The target was a type II toxin-antitoxin mRNA interferase of the RelE/StbE family, a group of bacterial toxins that cleave mRNA. The site lay in its N-terminal half, where two helices, a strand and a short loop presented hydrophobic side chains among charged and polar ones.

Target sequence: MNYKAQFSEEFLKIAKKLKEKDPELLKRLQSKVEEIIKQPEHYKPLRGQMKGLRRAHVGKFVIIFKVEEDTVKFVTFKHHNHAYK

Starting nanobody: DVQLVESGGGLVQAGGSLRLSCAASGFAFNIYNMYWGRQAPGKGREWVSGISSGDGTTAYASSVKGRFTISRDNAKNTLYLQMNNLKPEDTALYYCAKGPIFMELDEDVNDADYWGQGTQVTVSS

Backbone model:
């Protein structure tokens, strides 16, 4: 199934900063986004206040996203220590 | 591996039309903004047009606006450029480009991740 991608304003802002400050991490982020879109339901849903969201790891960072119909909605990308506020 | 293969170029008289195609493979085409650029002999690369992966929003260089139309077919992994009312100054090597996911439509095409080898368009007067 070919999923569409949507990126939140927060996600895009983080990615723009990475382009300048850590382009290698941006490349890894981009690769993981493509991997997620191929099989987004491979990633288990989170519980509690993050119910309906899913996570994927990029080293010490995590991508938070959700799956709605044929679309993967990317919410944020944060260091693991800050991802669950 | 990423491949971008352009076709549809050729020799055409001024006022004529051409439709360029760019076949894409090796990446998730439907999530990337895609671009056309061109390079005339002895000149640098010029951004021509871009099309969004999301809502299909398009952008054009002022020199081609109203004459060129960018489009995409995500089911076929193909990017198109319809060129009408061609002028001799449109003579160039045309190539499609893939930007990073977060590249804006009208950013410098030199920031793109990959470019094709190009297809030649020659417009005679």
């Amino acid at each position: 199934m070919n999923y569409k991608a949507q990126f939140s304003e927060e996600f895009l802002k983080i990615a723009k900063k990475l382009k300048e400050k850590d382009p290698e991490l941006l490349k890894r982020l981009q690769s993981k986004v493509e991997e997620i879109i191929k099989q987004p339901e491979h990633y288990k849903p989170l519980r509690g206040q993050m119910k309906g969201l899913r996570r994927a790891h990029v080293g010490k960072f995590v991508i938070i996203f959700k799956v709605e119909e044929d679309t993967v909605k990317f919410v944020t990308f944060k260091h693991h220590n800050h991802a669950y506020k | 591996d990423v491949q971008l293969v352009e076709s549809g170029g050729g020799l055409v008289q001024a006022g004529g039309s051409l439709r360029l195609s760019c076949a894409a493979s090796g990446f998730a085409f439907n999530i990337y903004n895609m671009y056309w650029g061109r390079q005339a002999p002895g000149k640098g690369r010029e951004w021509v047009s871009g099309i969004s992966s999301g809502d299909g929003t398009t952008a054009y260089a002022s020199s081609v606006k109203g004459r060129f139309t960018i489009s995409r077919d995500n089911a076929k992994n193909t990017l198109y450029l319809q060129m009408n009312n061609l002028k001799p100054e449109d003579t160039a090597l045309y190539y499609c480009a893939k930007g990073p996911i977060f590249m804006e439509l009208d950013e410098d095409v030199n920031d793109a991740d990959y470019w094709g080898q190009g297809t030649q368009v020659t417009v005679s007067s």

Both chains are numbered sequentially, not by an antibody scheme. Every structure and every effect on binding came from computational prediction, and none was measured.

In the starting model, the nanobody's CDR1 lay against target Y3, A5, E34 and I37. Its CDR3 set I101 and F102 into the hydrophobic patch around target F7, while E104 paired with target K16, and E107 and D111 with target K19. Each round altered the best design so far, the incumbent.

Round 1 tried Y32F/D113G. Binder Y32 had packed against target E34 and hydrogen-bonded to it, while D113 in CDR3 only grazed target Q30. The predicted effect was neutral, and the starting design stayed. Phenylalanine cannot make that hydrogen bond, so the bond may have counted for little, though the variant could not be placed reliably.

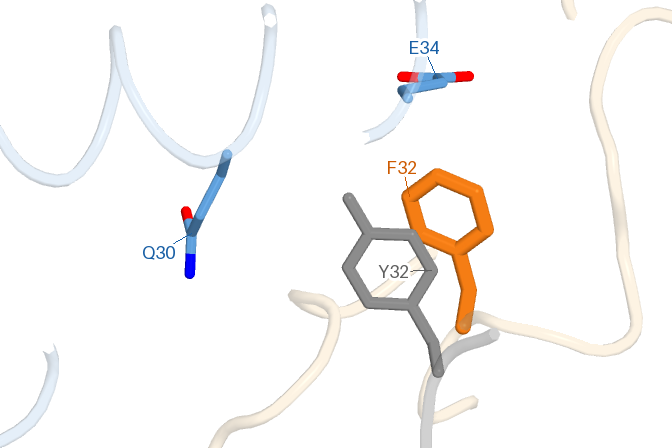
Y32F is shown near target Q30 and E34, with the old side chain gray, the new one orange and the target's residues blue. These views use one predicted model apiece and draw its polar contacts as dashes; some don't hold up in repeat predictions, and the text doesn't count them.

In round 2, D111E lengthened a binder acid that formed a salt bridge with target K19. The change was neutral in the prediction and was not kept. Glutamate retained the bridge and also lay against the lysine, suggesting that either acid could reach it.

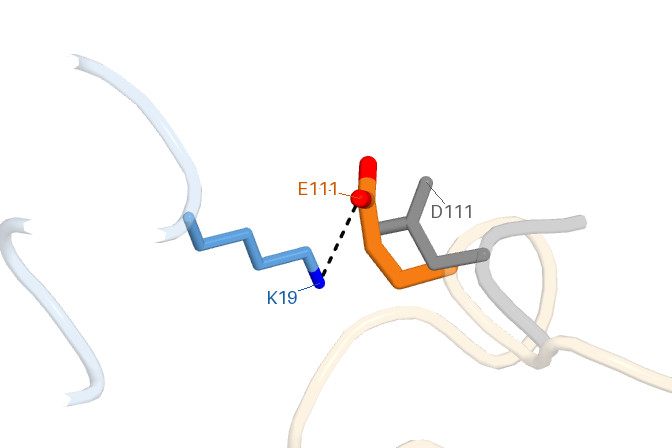
D111E is shown beside target K19.

Round 3 trimmed two isoleucines with I31A/I101V. Binder I31 had rested on target A5 and I37, and I101 on target F7, Q30 and V33, with a backbone hydrogen bond to Q30. The predicted effect was negligible, leaving the incumbent in place. No dependable pose emerged to explain why smaller side chains were tolerated.

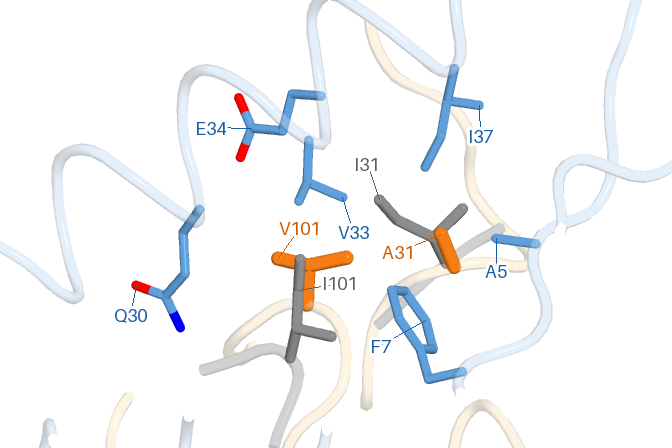
I31A/I101V is shown with target A5, F7, Q30, V33, E34 and I37.

Y32V/F102R, in round 4, replaced the binder tyrosine on target E34 and the phenylalanine nestled among target F7, F11, L12, A15, L26 and L29. The predicted effect was negative, and the pair was dropped. The new contacts were uncertain. A charge among those nonpolar residues would probably be costly, but losing the tyrosine could also have contributed.

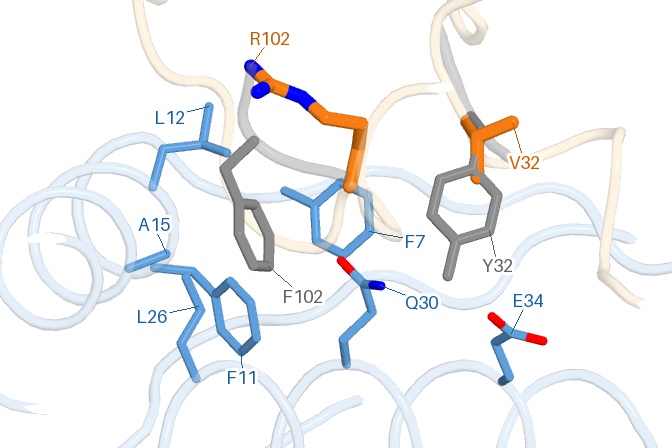
Y32V/F102R is laid onto the earlier pose, with target F7, F11, L12, A15, L26, Q30 and E34.

Round 5 combined E104D/D113T, shortening the acid paired with target K16 and replacing the one at the edge of target Q30. The prediction was essentially unchanged, and neither change was adopted. Whether the shorter acid still reached K16 could not be determined.

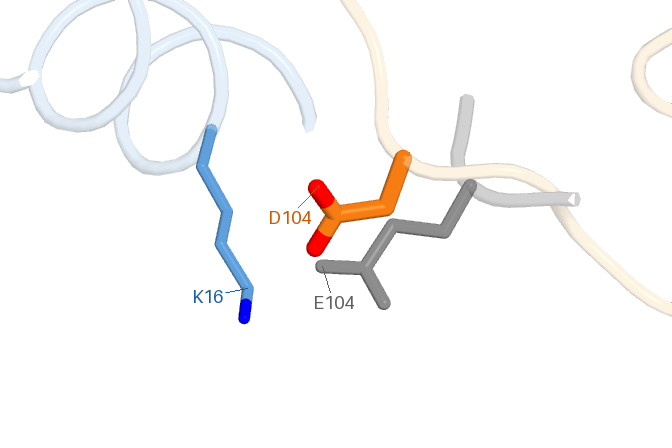
E104D is shown beside target K16.

In round 6, I101S put a small polar residue where isoleucine had met target F7, Q30 and V33. Again the predicted effect was neutral and the incumbent stayed. The pose was unresolved, but together with round 3 this suggested that isoleucine gained little from the patch.

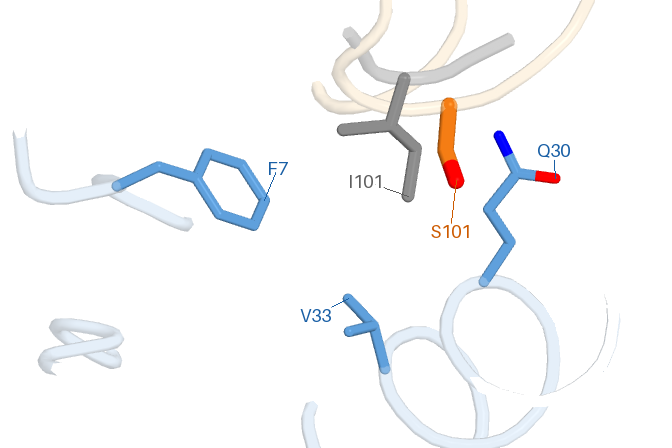
I101S is shown with target F7, Q30 and V33.

Round 7 brought A28E/I101F, changing the CDR1 alanine that touched target E34 and the same isoleucine beside target F7, Q30 and V33. The predicted effect was positive, and this became the incumbent. The pose shifted, with F101 now against target F7, F11, L12, A15 and Q30 and its backbone bond to Q30 intact. Binder F102 left target F7, F11 and L29 and lay on A15, K16, K19 and L26. Binder E28 packed against target E34 and K38, making a backbone hydrogen bond to the former and a salt bridge to the latter, although its charge sat close to that of E34. The adjacent rings plausibly covered the hydrophobic surface more fully, but neither change was tested alone.

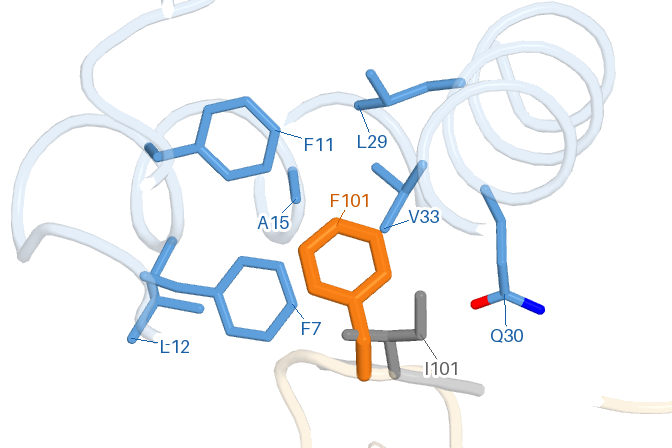
I101F is shown among target F7, F11, L12, A15, L29, Q30 and V33.

Round 8 applied I31L/F101T, altering the binder's contact with target A5 and I37 and removing the ring from the patch around target F7. A strongly negative predicted effect ruled the pair out. No reliable pose was obtained. Threonine probably could not fill the ring's space, though leucine's different branching may have mattered too.

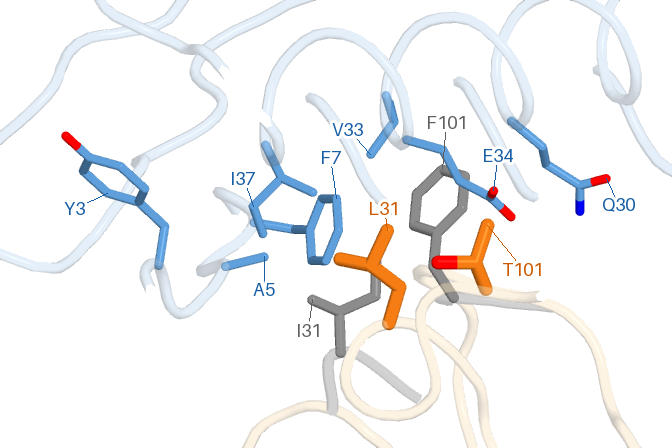
I31L/F101T is shown with target Y3, A5, F7, Q30, V33, E34 and I37.

In round 9, D113E added a methylene to the binder residue that only brushed target Q30. The predicted effect was large and negative, so aspartate stayed. The variant's placement was uncertain, and so slight an original contact did not explain the loss.

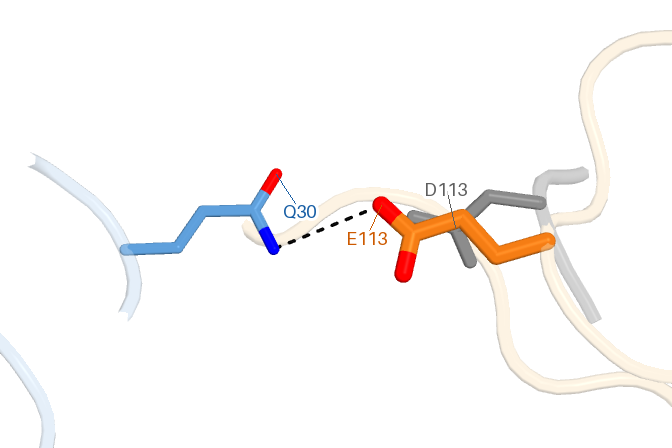
D113E is shown beside target Q30.

Round 10 tested E104F, exchanging the partner of target K16 for an aromatic ring. The prediction moved in the negative direction and the change was discarded. The ring's contacts were unresolved, but it could not have kept the salt bridge, which was one likely cost.

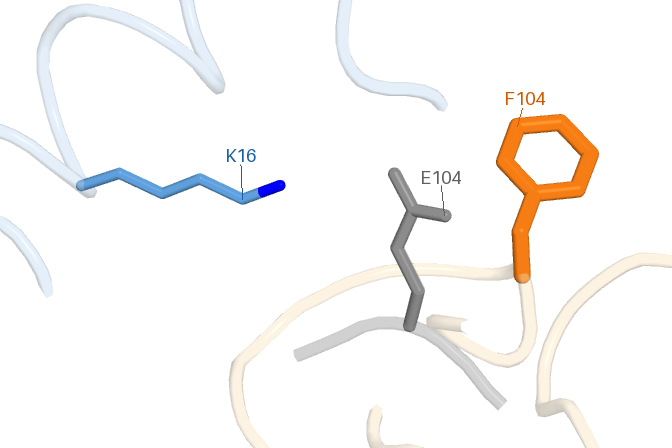
E104F is laid onto the earlier pose beside target K16.

D113G, in round 11, removed the binder side chain that skimmed target Q30. Its predicted effect was strongly negative, and it was rejected. There was no trustworthy pose to inspect. Aspartate may have helped shape CDR3 in this incumbent, but any such role depended on context, since the same change had been neutral alongside Y32F in the starting design.

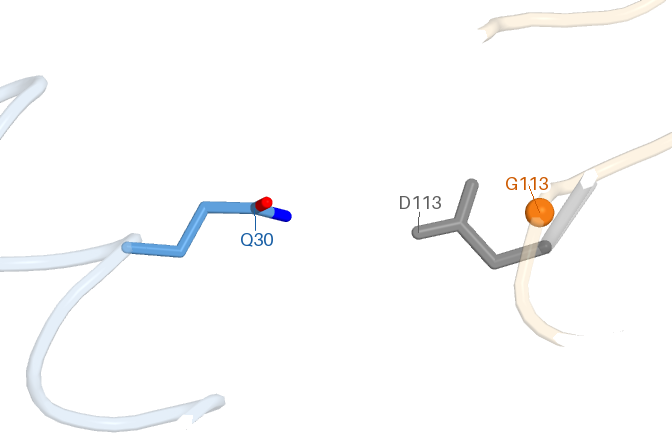
D113G is laid onto the earlier pose beside target Q30.

Round 12 replaced both CDR3 rings with F101S/F102L. F101 had covered target F7, F11, L12, A15 and Q30, and F102 had covered target A15, K16, K19 and L26. The predicted effect was negative, and the incumbent held. The new contacts could not be assigned, though reduced hydrophobic coverage seemed a reasonable explanation.

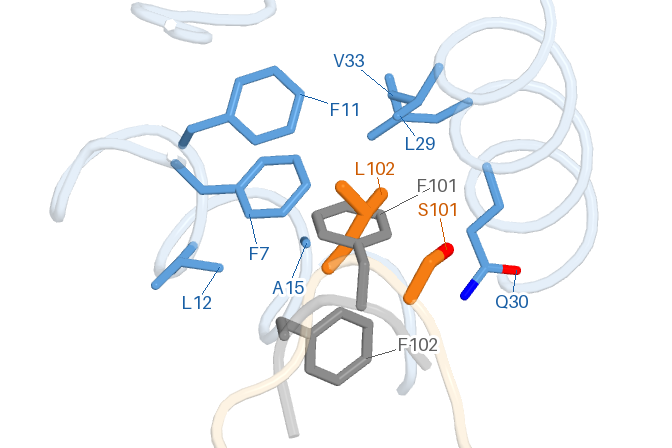
F101S/F102L is shown with target F7, F11, L12, A15, L29, Q30 and V33.

In round 13, E28D/F102N shortened the acid lying on target E34 and K38 and put an amide in place of the ring on target A15, K16, K19 and L26. The pair was sharply negative in the prediction and was set aside. With no firm pose, I could only infer that asparagine suited that surface poorly, that aspartate fell short of K38, or both.

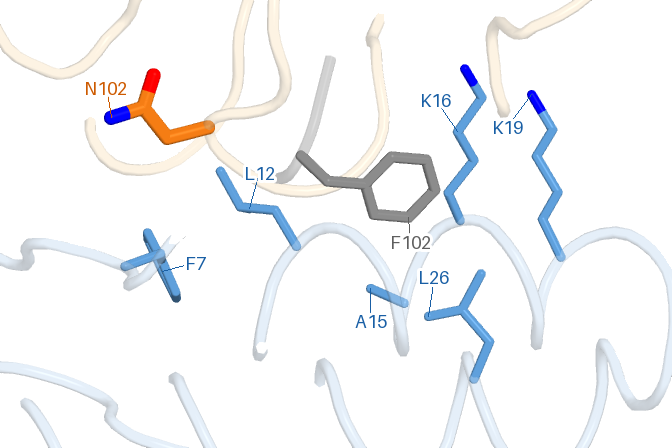
F102N is shown with target F7, L12, A15, K16, K19 and L26.

Round 14 introduced N30R/D108G. Binder N30 had hydrogen-bonded to the backbone of target Y3, whereas D108 in CDR3 had no persistent contact. The predicted effect was positive, and both changes were carried forward. R30 kept the bond to Y3 and added packing against target N2. Elsewhere, binder E28 no longer held its charge close to target E34, and E104 lost its bridge to target K16. Arginine's reach may have helped, as may glycine's flexibility in CDR3, but their contributions could not be separated.

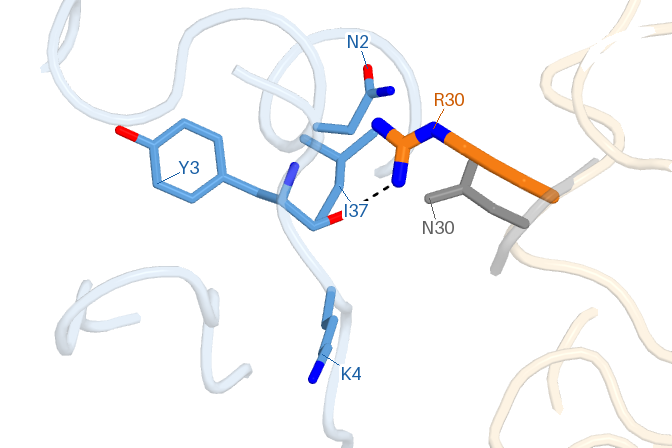
N30R is shown with target N2, Y3, K4 and I37.

Round 15 tried E104F on this new incumbent, in which the glutamate had no lasting contact with the target. The predicted effect was strongly negative, so glutamate remained. The variant could not be positioned with confidence, and the contacts offered no explanation, as there had been no stable bridge to lose.

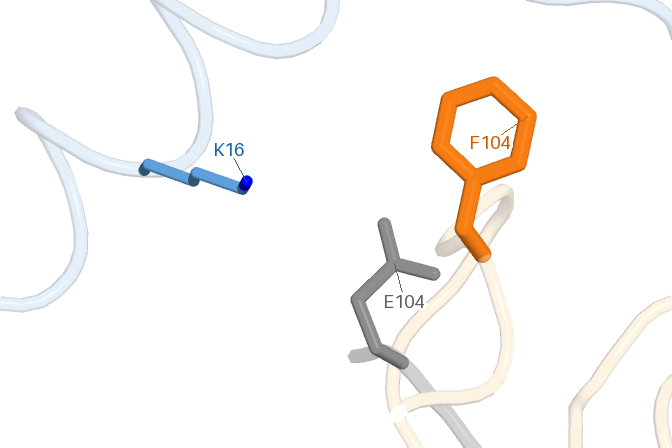
E104F is superimposed on the earlier pose near target K16.

In round 16, E28V replaced a glutamate that still lay against target E34 and K38, with a backbone hydrogen bond to E34 but no longer a steady salt bridge. A positive predicted effect made this the incumbent. Valine preserved those contacts and also reached target I37. A compact nonpolar side chain apparently suited this spot, where it could meet the isoleucine and the aliphatic stems of the charged residues.

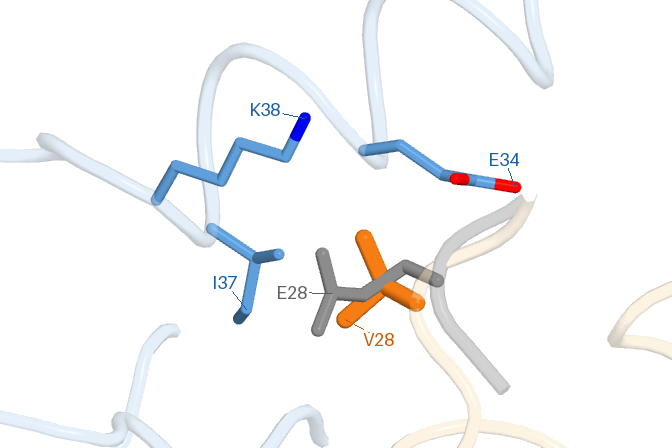
E28V is shown with target E34, I37 and K38.

Round 17 paired F102Y/D111N. Binder F102 sat on target A15, K16, K19 and L26, while D111 by then made only marginal contact with K19. The predicted effect was neutral, and the pair was not retained. Tyrosine kept the same neighbours and N111 made no consistent contact, suggesting that the hydroxyl was tolerated and that this acid contributed little.

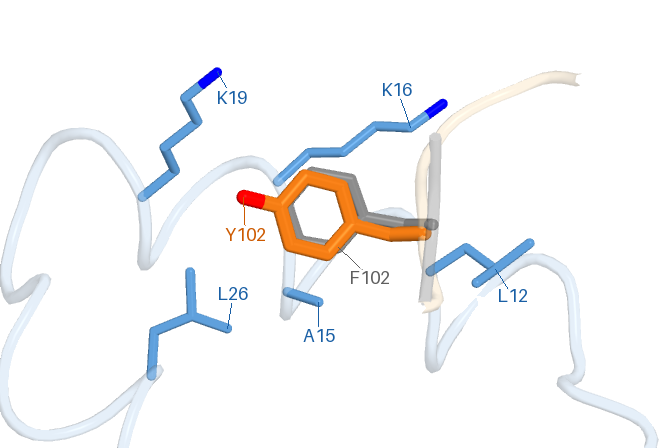
F102Y is shown with target L12, A15, K16, K19 and L26.

Round 18 returned to E104F, now in an incumbent whose glutamate again bridged to target K16. The predicted effect was negative and the change was dropped. Phenylalanine found no stable partner on the target. The lost bridge may have contributed, but given round 15, a ring here was probably unfavourable in itself, perhaps because it stayed exposed or disturbed the loop.

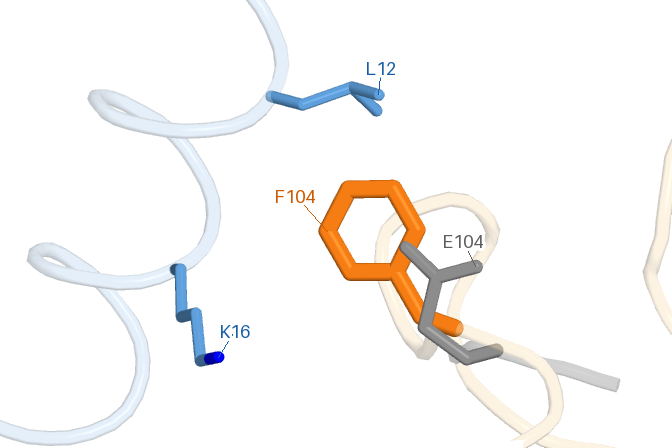
E104F is shown with target L12 and K16.

The best design was therefore the one from round 16, carrying A28V/N30R/I101F/D108G. Its predicted binding was far better than that of the starting nanobody, although its modelled interface was only moderately confident.

Final sequence: DVQLVESGGGLVQAGGSLRLSCAASGFVFRIYNMYWGRQAPGKGREWVSGISSGDGTTAYASSVKGRFTISRDNAKNTLYLQMNNLKPEDTALYYCAKGPFFMELDEGVNDADYWGQGTQVTVSS

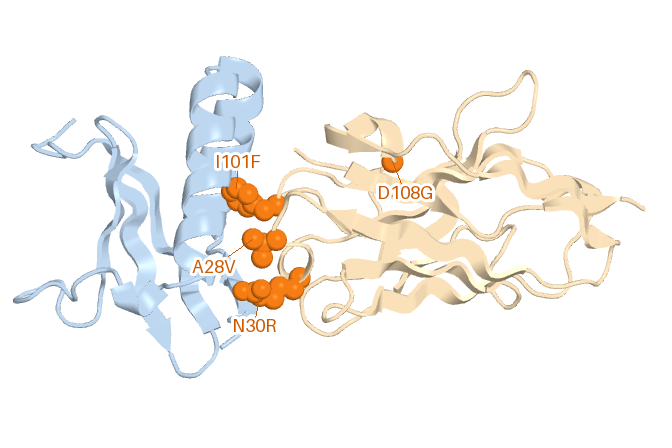
The whole final complex is shown with the target pale blue, the binder pale orange and the side chains that differ from the start as orange spheres.

Overall, the predictions favored adjacent aromatic residues in CDR3: phenylalanine at binder position 101 over target F7, F11, L12 and A15, and phenylalanine or tyrosine at 102 against target A15, K16, K19 and L26. In CDR1 they favored valine over glutamate at 28, beside target E34, I37 and K38. Arginine at 30, along target N2 and Y3, was supported only together with glycine at 108. Binder I31 on target A5 and I37, and Y32 on target Q30 and E34, completed the interface, though neither was shown to be essential. At the rim, the predictions favored an acid at binder 104 near target K16 and, once both rings were present, aspartate at 113 despite its faint contact. They disfavored phenylalanine at 104 and every combination that stripped the ring from 101 or 102, each of which put a polar or charged side chain at one of those positions.